User: The target is an RNA polymerase sigma factor.

Target sequence: MEFISTINNTNSSELDVKLAKKGDKEAFSRIIENNKVTLYRIALSMLKEKQDIEDVIQNTIIKAYEGIVYLKKDQFFKTWLIKILINECNTVLRKRKKVVPIEEVSADIAIADDYSNMELTNAVNLLEEDLKVVTILFYFEDIAQKDISKLLGIPEGTVKSRLSRARTKLYEMLKER

Starting binder sequence: MPDFDLDNLDEYELMDVLFQALAAGASAEEVEEYARELIERNRENLGDWSDGDIKIAAALLIYSWLELNGGAFRRRR

The two are predicted to dock like this:
């Protein structure tokens, strides 16, 4: 965790994790609220349908509420929560893979238009999903490559190669705008 | 995590060092140039990065920092 992130989030977040493990519902609500943008961003990188995204986030919150008492180390709360979300997303992806192709919906495309930072965000959203998810986890969620490997169930070398390819692809997209 | 040896960084540690530079008030141009320097010093761990790779990594880091801090890149600390 970055120094700035640690100062802003870690001390109050770890206290709230401890309180939530003891049954404090308000503390649980706060740690979820502090991470909802993270959950939504990752779900958007993995899923296309808005309803599926909403469903997996809701299911993730429910499972986190039920499971937080089993979290061994409070400092791993964010990664543990993301693991639950990724598992829920994978369940949806497996179900979709077995049924007829759904019509592609541009659900995640209309987000960023007018700024140079928004142009970067748009390029990230256009990445293939395997490149997009590692980019989000590494750069936006500050998760080390070793932990991304564990979260996604892929070799660390694959994480590294996907990050390298993502950077190359993003440069090509932004250079040509 | 152990103390950073600036001549023995992996990619995650590089990100952390650059994030600290942003927190200390470095401009976007300063972060990109610092990234270029650190990547060159750490070629054994990081490999060869093109200028485009460096620019993208810096841009992603700066954007992530701005989002985390609510757009407070011009930090007042």
């Amino acid at each position: 965790m970055e120094f700035i992130s640690t100062i802003n989030n870690t001390n109050s977040s770890e206290l709230d994790v401890k309180l939530a493990k003891k049954g404090d519902k308000e503390a649980f609500s706060r740690i979820i609220e502090n991470n909802k943008v993270t959950l939504y961003r990752i779900a958007l990188s993995m899923l296309k349908e808005k309803q599926d995204i909403e469903d997996v986030i809701q299911n993730t919150i429910i499972k986190a509420y039920e499971g937080i008492v089993y979290l061994k180390k409070d400092q791993f709360f964010k990664t543990w929560l993301i693991k639950i979300l990724i598992n829920e997303c994978n369940t949806v992806l497996r179900k979709r893979k077995k049924v007829v192709p759904i019509e592609e919906v541009s659900a995640d495309i209309a987000i960023a238009d007018d700024y140079s930072n928004m142009e970067l965000t748009n390029a990230v959203n256009l990445l293939e999903e395997d490149l997009k998810v590692v980019t989000i986890l590494f750069y936006f969620e500050d998760i080390a490559q070793k932990d991304i490997s564990k979260l996604l169930g892929i070799p660390e070398g694959t994480v590294k190669s996907r990050l390298s390819r993502a950077r190359t692809k993003l440069y090509e997209m932004l250079k040509e705008r | 995590m152990p103390d950073f040896d600036l001549d023995n960084l992996d990619e995650y540690e590089l990100m952390d060092v650059l994030f600290q530079a942003l927190a200390a008030g470095a401009s976007a141009e300063e972060v990109e140039e610092y990234a270029r320097e650190l990547i060159e010093r750490n070629r054994e761990n990081l490999g060869d990065w093109s200028d485009g790779d460096i620019k993208i990594a810096a841009a992603l880091l700066i954007y992530s920092w701005l989002e985390l801090n609510g757009g407070a890149f011009r930090r007042r600390r």

All structures and binding outcomes here are computed predictions, with no measurements behind them.

The first candidate changes L to T at position 61, in binder helix 3, where the leucine has no steady target contact. How does it fare?

Advisor: It is a better predicted binder and becomes the best design so far. T61 only grazes target Y139, but the binder shifts: its D53 gains a hydrogen bond to target T168, while its A57 eases off Y139. The benefit may come from this repositioning.

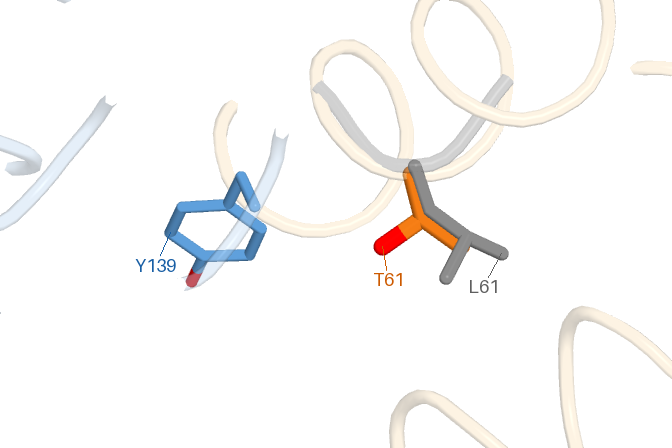
L to T at position 61 near target Y139, with the old side chain gray, the new one orange and target residues blue. Here and below, any dashes link polar atoms that lie close in one sampled model; some don't hold up in repeat predictions, and the text doesn't count them.

User: Keeping T61, what about I to D at position 56 with R to M at position 75? In helix 3, I56 rests against target R167, L170 and Y171; loop residue R75 has no lasting contact.

Advisor: Predicted binding is far weaker, and the binder cannot be placed reliably. Burying a charge in a largely nonpolar patch is a plausible cause, though this candidate does not separate the substitutions.

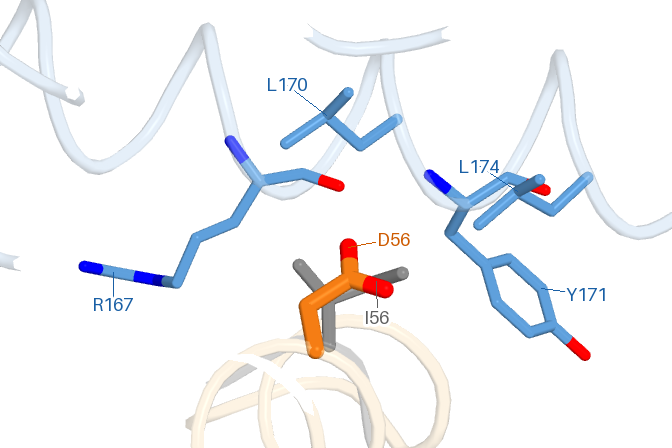
I to D at position 56, overlaid on the earlier pose beside target R167, L170, Y171 and L174.

User: And I to Y at position 56 alone, facing that same patch?

Advisor: This scores far below the best design so far, with no dependable binding arrangement. Tyrosine is probably too bulky for the space isoleucine fills.

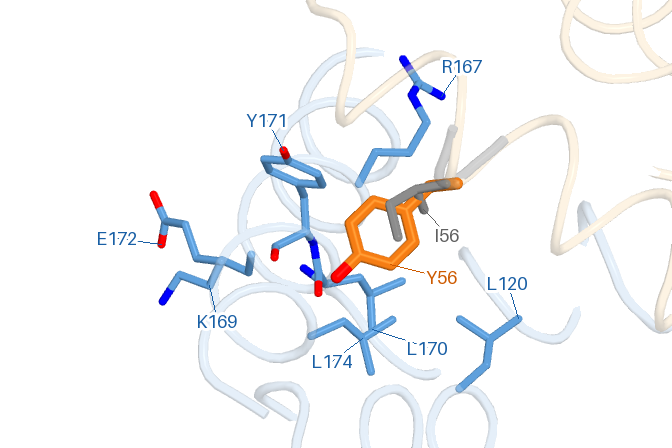
I to Y at position 56, overlaid on the earlier pose near target R167, L170 and Y171.

User: What does R to V at position 75 do, at that loop site without a steady partner?

Advisor: Predicted binding is about the same, so R75 stays. Valine finds no partner either, although the pose shifts and binder Y63 loses its hydrogen bond to target T121. Position 75 seems to contribute little.

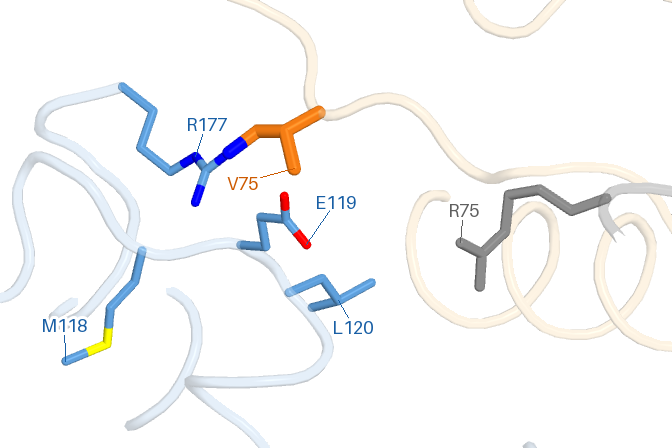
R to V at position 75, with the old binder overlaid on the new pose and target M118, E119, L120 and R177 shown.

User: In helix 1, E11 touches target F138, hydrogen-bonds to Q145 and forms a salt bridge with R167. What about E to L at position 11?

Advisor: The predicted loss is large, leaving the binder's placement uncertain. Leucine can supply neither polar interaction, which likely explains it.

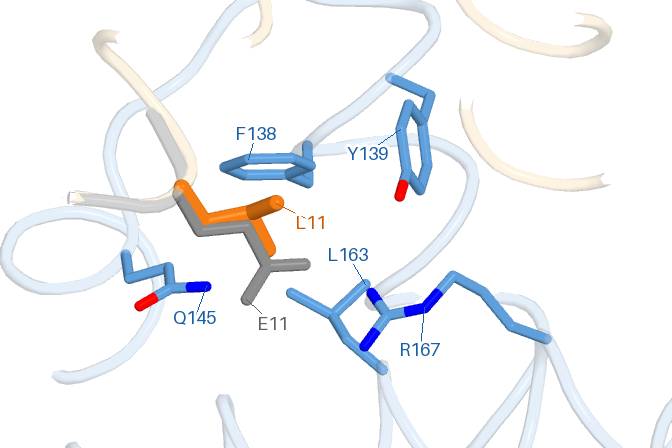
E to L at position 11, overlaid on the earlier pose near target F138, Q145 and R167.

User: Consider Y to M at position 12 with S to W at position 64. In helix 1, Y12 lies against target F138 and loop residues D142, I143 and A144, hydrogen-bonding to D142's side chain and backbone. In helix 3, S64 hydrogen-bonds to the backbone of target Y139 and touches F140.

Advisor: This is expected to be a far weaker binder, and no trustworthy pose emerges. Lost hydrogen bonds, crowding by tryptophan, or both could be responsible.

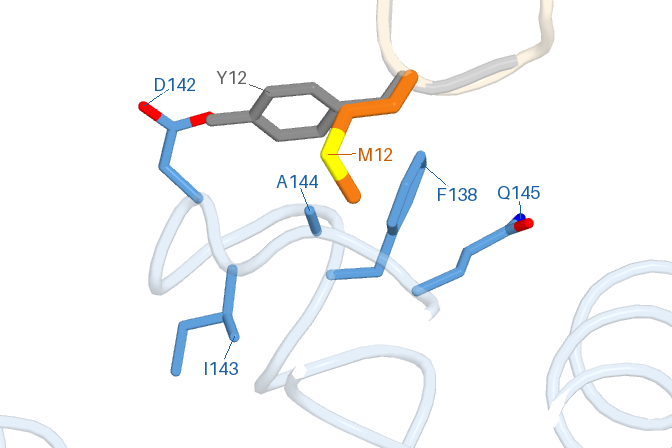
Y to M at position 12, overlaid on the earlier pose beside target F138 and D142 through Q145.

User: How about only Y to N at position 12, against that same target loop?

Advisor: It scores about level, and Y12 is retained. N12 contacts target A144 and Q145 and hydrogen-bonds to the Q145 backbone, apparently compensating for the lost tyrosine contacts. That casts suspicion on W64 in the previous pair, though methionine need not behave like asparagine.

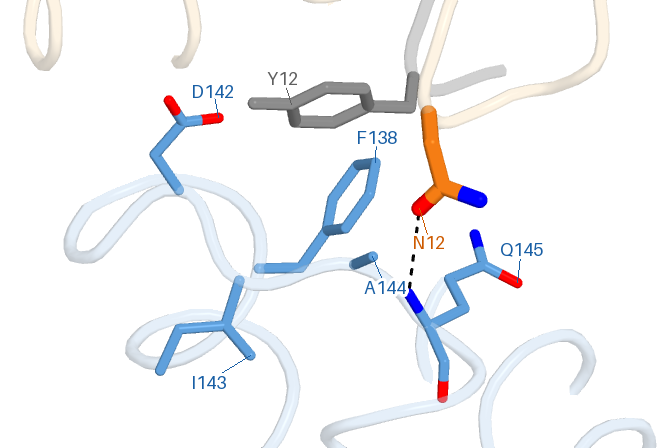
Y to N at position 12, beside target F138 and D142 through Q145.

User: What about E to D at position 11 with L to E at position 60? E11 engages target F138, Q145 and R167, while L60, in helix 3, nestles among target L120, Y139, F140 and L170.

Advisor: The pair makes a far poorer predicted binder, with no reliable placement. Either shortening the acid at 11 or putting charge into the hydrophobic pocket around 60 could account for it.

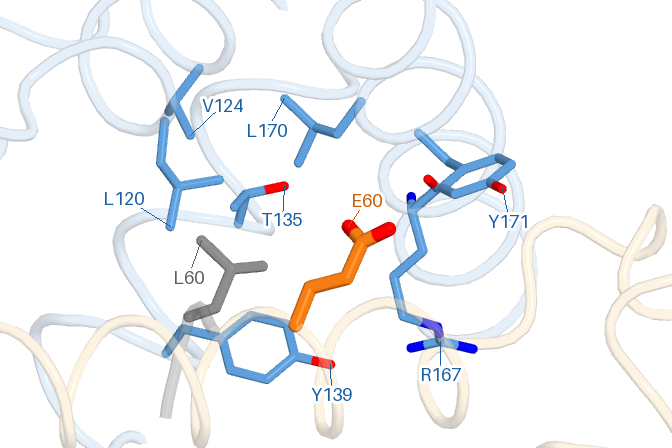
L to E at position 60, overlaid on the earlier pose among target L120, Y139 and L170.

User: And E to D at position 11 by itself, where glutamate reaches target Q145 and R167?

Advisor: That alone brings a large predicted loss and an uncertain pose. Aspartate keeps the charge but is one carbon shorter. Together with the leucine result, this suggests the site needs both charge and reach.

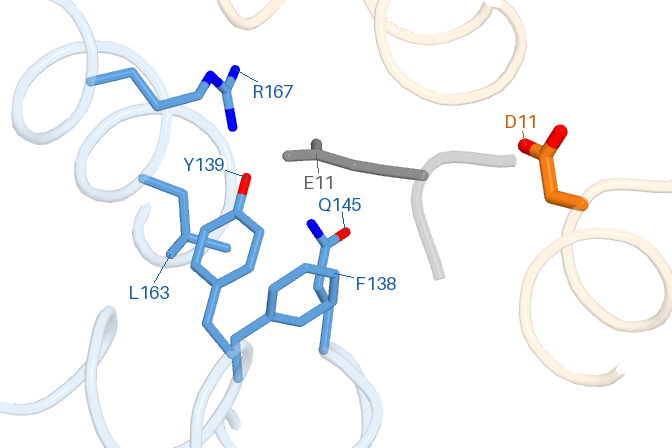
E to D at position 11, overlaid on the earlier pose near target F138, Q145 and R167.

User: What happens with L to S at position 60, where leucine fills that hydrophobic pocket?

Advisor: Binding is predicted to be much weaker, and the complex has no convincing arrangement. Small, polar serine probably leaves the pocket underfilled.

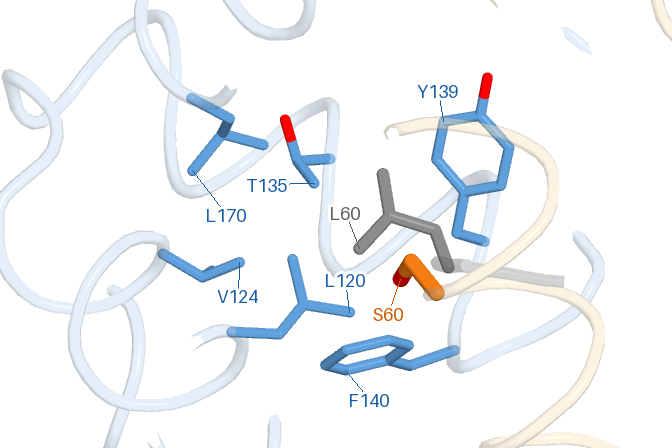
L to S at position 60, overlaid on the earlier pose among target L120, Y139, F140 and L170.

User: In helix 3, A57 just brushes target Y139 and R167. How does A to L at position 57 compare?

Advisor: It scores below the best design so far. Leucine does settle against target Y139, so the contacts alone do not explain the loss.

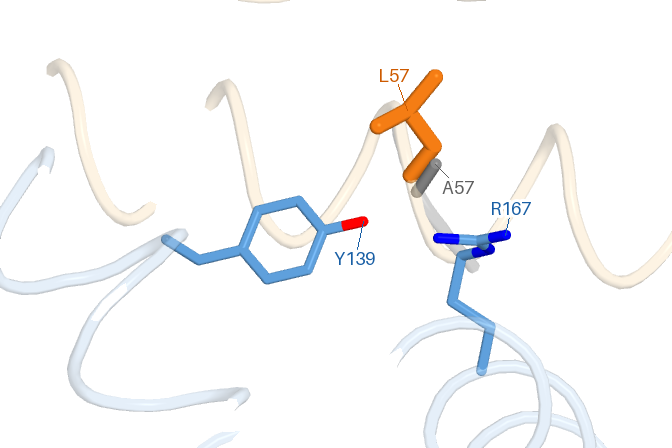
A to L at position 57, beside target Y139 and R167.

User: What about I to V at position 56, where isoleucine meets target R167, L170 and Y171?

Advisor: Predicted binding is essentially unchanged, and I56 stays. Valine keeps those partners, though binder S64 loses contact with target F140. Unlike aspartate or tyrosine, it is compact and nonpolar, which appears to suit this patch.

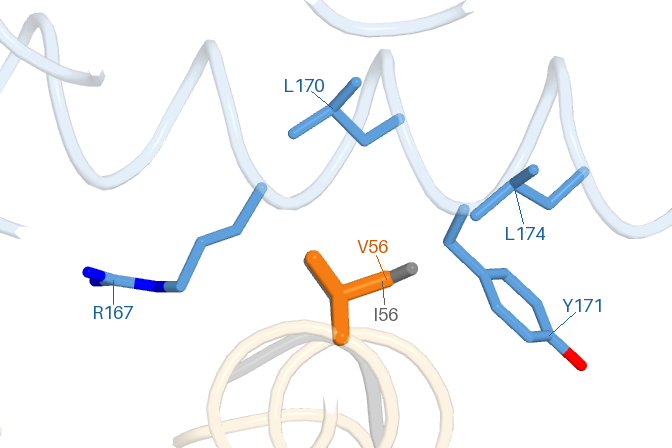
I to V at position 56, beside target R167, L170, Y171 and L174.

User: In helix 3, Y63 hydrogen-bonds to target T121 and leans on F140. What follows from Y to Q at position 63?

Advisor: Predicted binding is stronger, and Q63 joins T61 in the best design so far. Glutamine keeps the F140 contact without the hydrogen bond, and binder E67 now also touches F140. Removing the ring may let the helix sit more snugly.

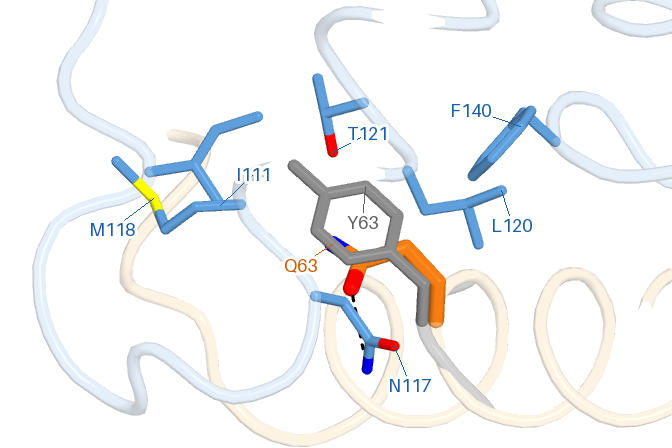
Y to Q at position 63, near target L120, T121 and F140.

User: On that design, what about F to K at position 19, in helix 1, with L to D at position 66, in helix 3? Neither old residue consistently touches the target.

Advisor: Together they give a predicted gain, and both are carried forward. K19 forms a salt bridge with target D142, while D66 has no steady partner. The new charge pair is a plausible reason, but neither substitution is assessed alone.

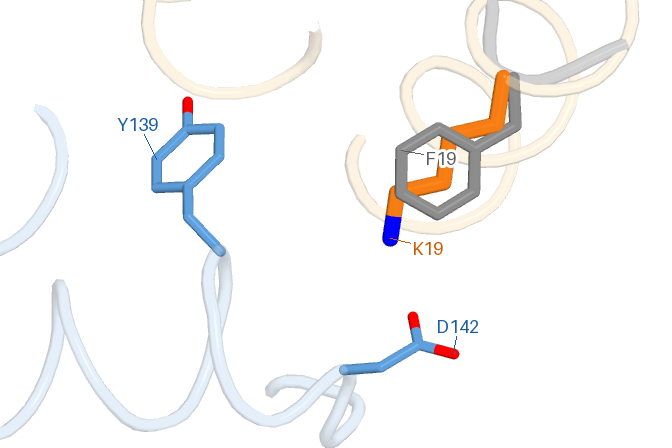
F to K at position 19, near target Y139 and D142.

User: In helix 3, D53 hydrogen-bonds to target T168. How does D to Y at position 53 fare?

Advisor: It is expected to be a weaker binder, so D53 remains. Tyrosine both hydrogen-bonds to T168 and rests against it, and binder Q63 gains a hydrogen bond to target T121. These contacts offer no clear reason for the decline.

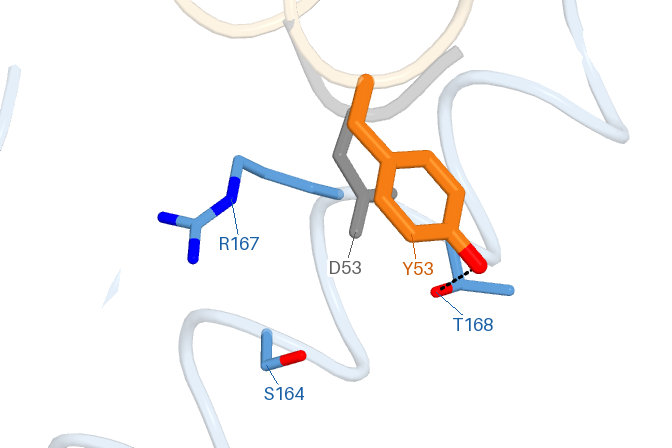
D to Y at position 53, beside target S164, R167 and T168.

User: What about A to T at position 57 with E to W at position 67, both in helix 3? A57 skims target Y139 and R167; E67 forms a salt bridge with target R41 and touches F140.

Advisor: This candidate is a poorer predicted binder. T57 contacts target Y139 and hydrogen-bonds to it. W67 lies against target R41, T121 and F140, with a backbone hydrogen bond to R41. Losing the salt bridge may outweigh these additions, or position 57 may disfavor larger residues, as leucine suggests.

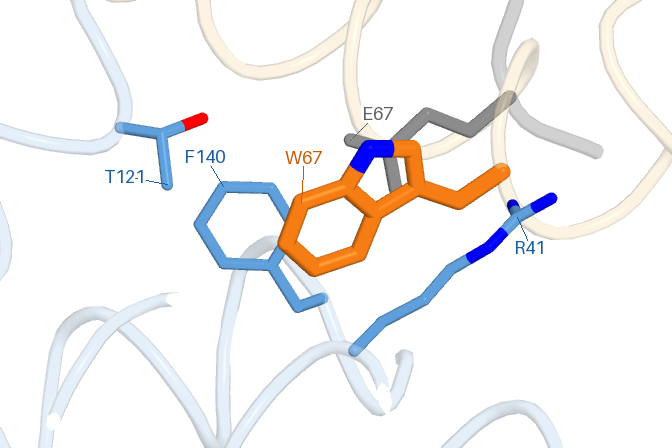
E to W at position 67, beside target R41, T121 and F140.

User: Which design comes out best overall?

Advisor: The one combining F to K at position 19, L to T at position 61, Y to Q at position 63 and L to D at position 66. It is a far better predicted binder than the start, with a confidently modelled interface.

Its sequence: MPDFDLDNLDEYELMDVLKQALAAGASAEEVEEYARELIERNRENLGDWSDGDIKIAAALTIQSWDELNGGAFRRRR

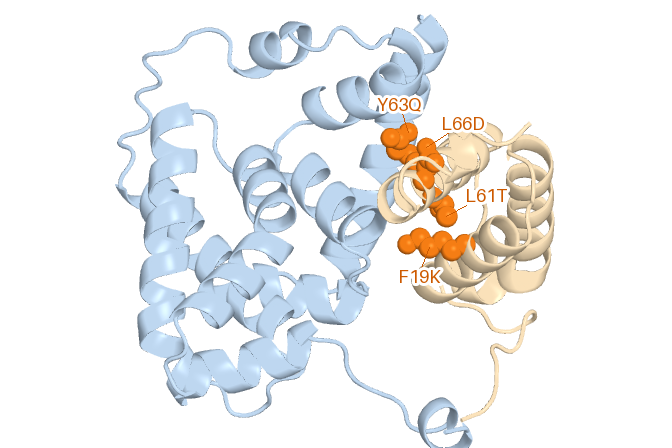
The whole final complex, with the target pale blue, the binder pale orange and side chains that differ from the start as orange spheres.

User: What does this target want from a binder?

Advisor: The predictions favor a hydrophobic center on binder helix 3: leucine at 60 for the pocket of target L120, T135, Y139, F140 and L170, and isoleucine or valine at 56 against target R167, L170 and Y171. On helix 1, they favor glutamate at 11, long enough to reach target Q145 and R167. Position 12 accepts tyrosine or asparagine. Binder M15 and W49 also contact the target but are never varied.

Around that center, the favored design is polar: binder K19 pairs with target D142, D53 with target T168 and E67 with target R41, while binder Q63 and S64 sit against target F140. Threonine is preferred to leucine at 61. The evidence for K19, S64, D66 and E67 comes only from paired substitutions.

The predictions argue against shortening or neutralizing E11, placing aspartate or tyrosine at 56, making 60 small and polar, or adding bulk at 53 or 57, even when that bulk adds contacts.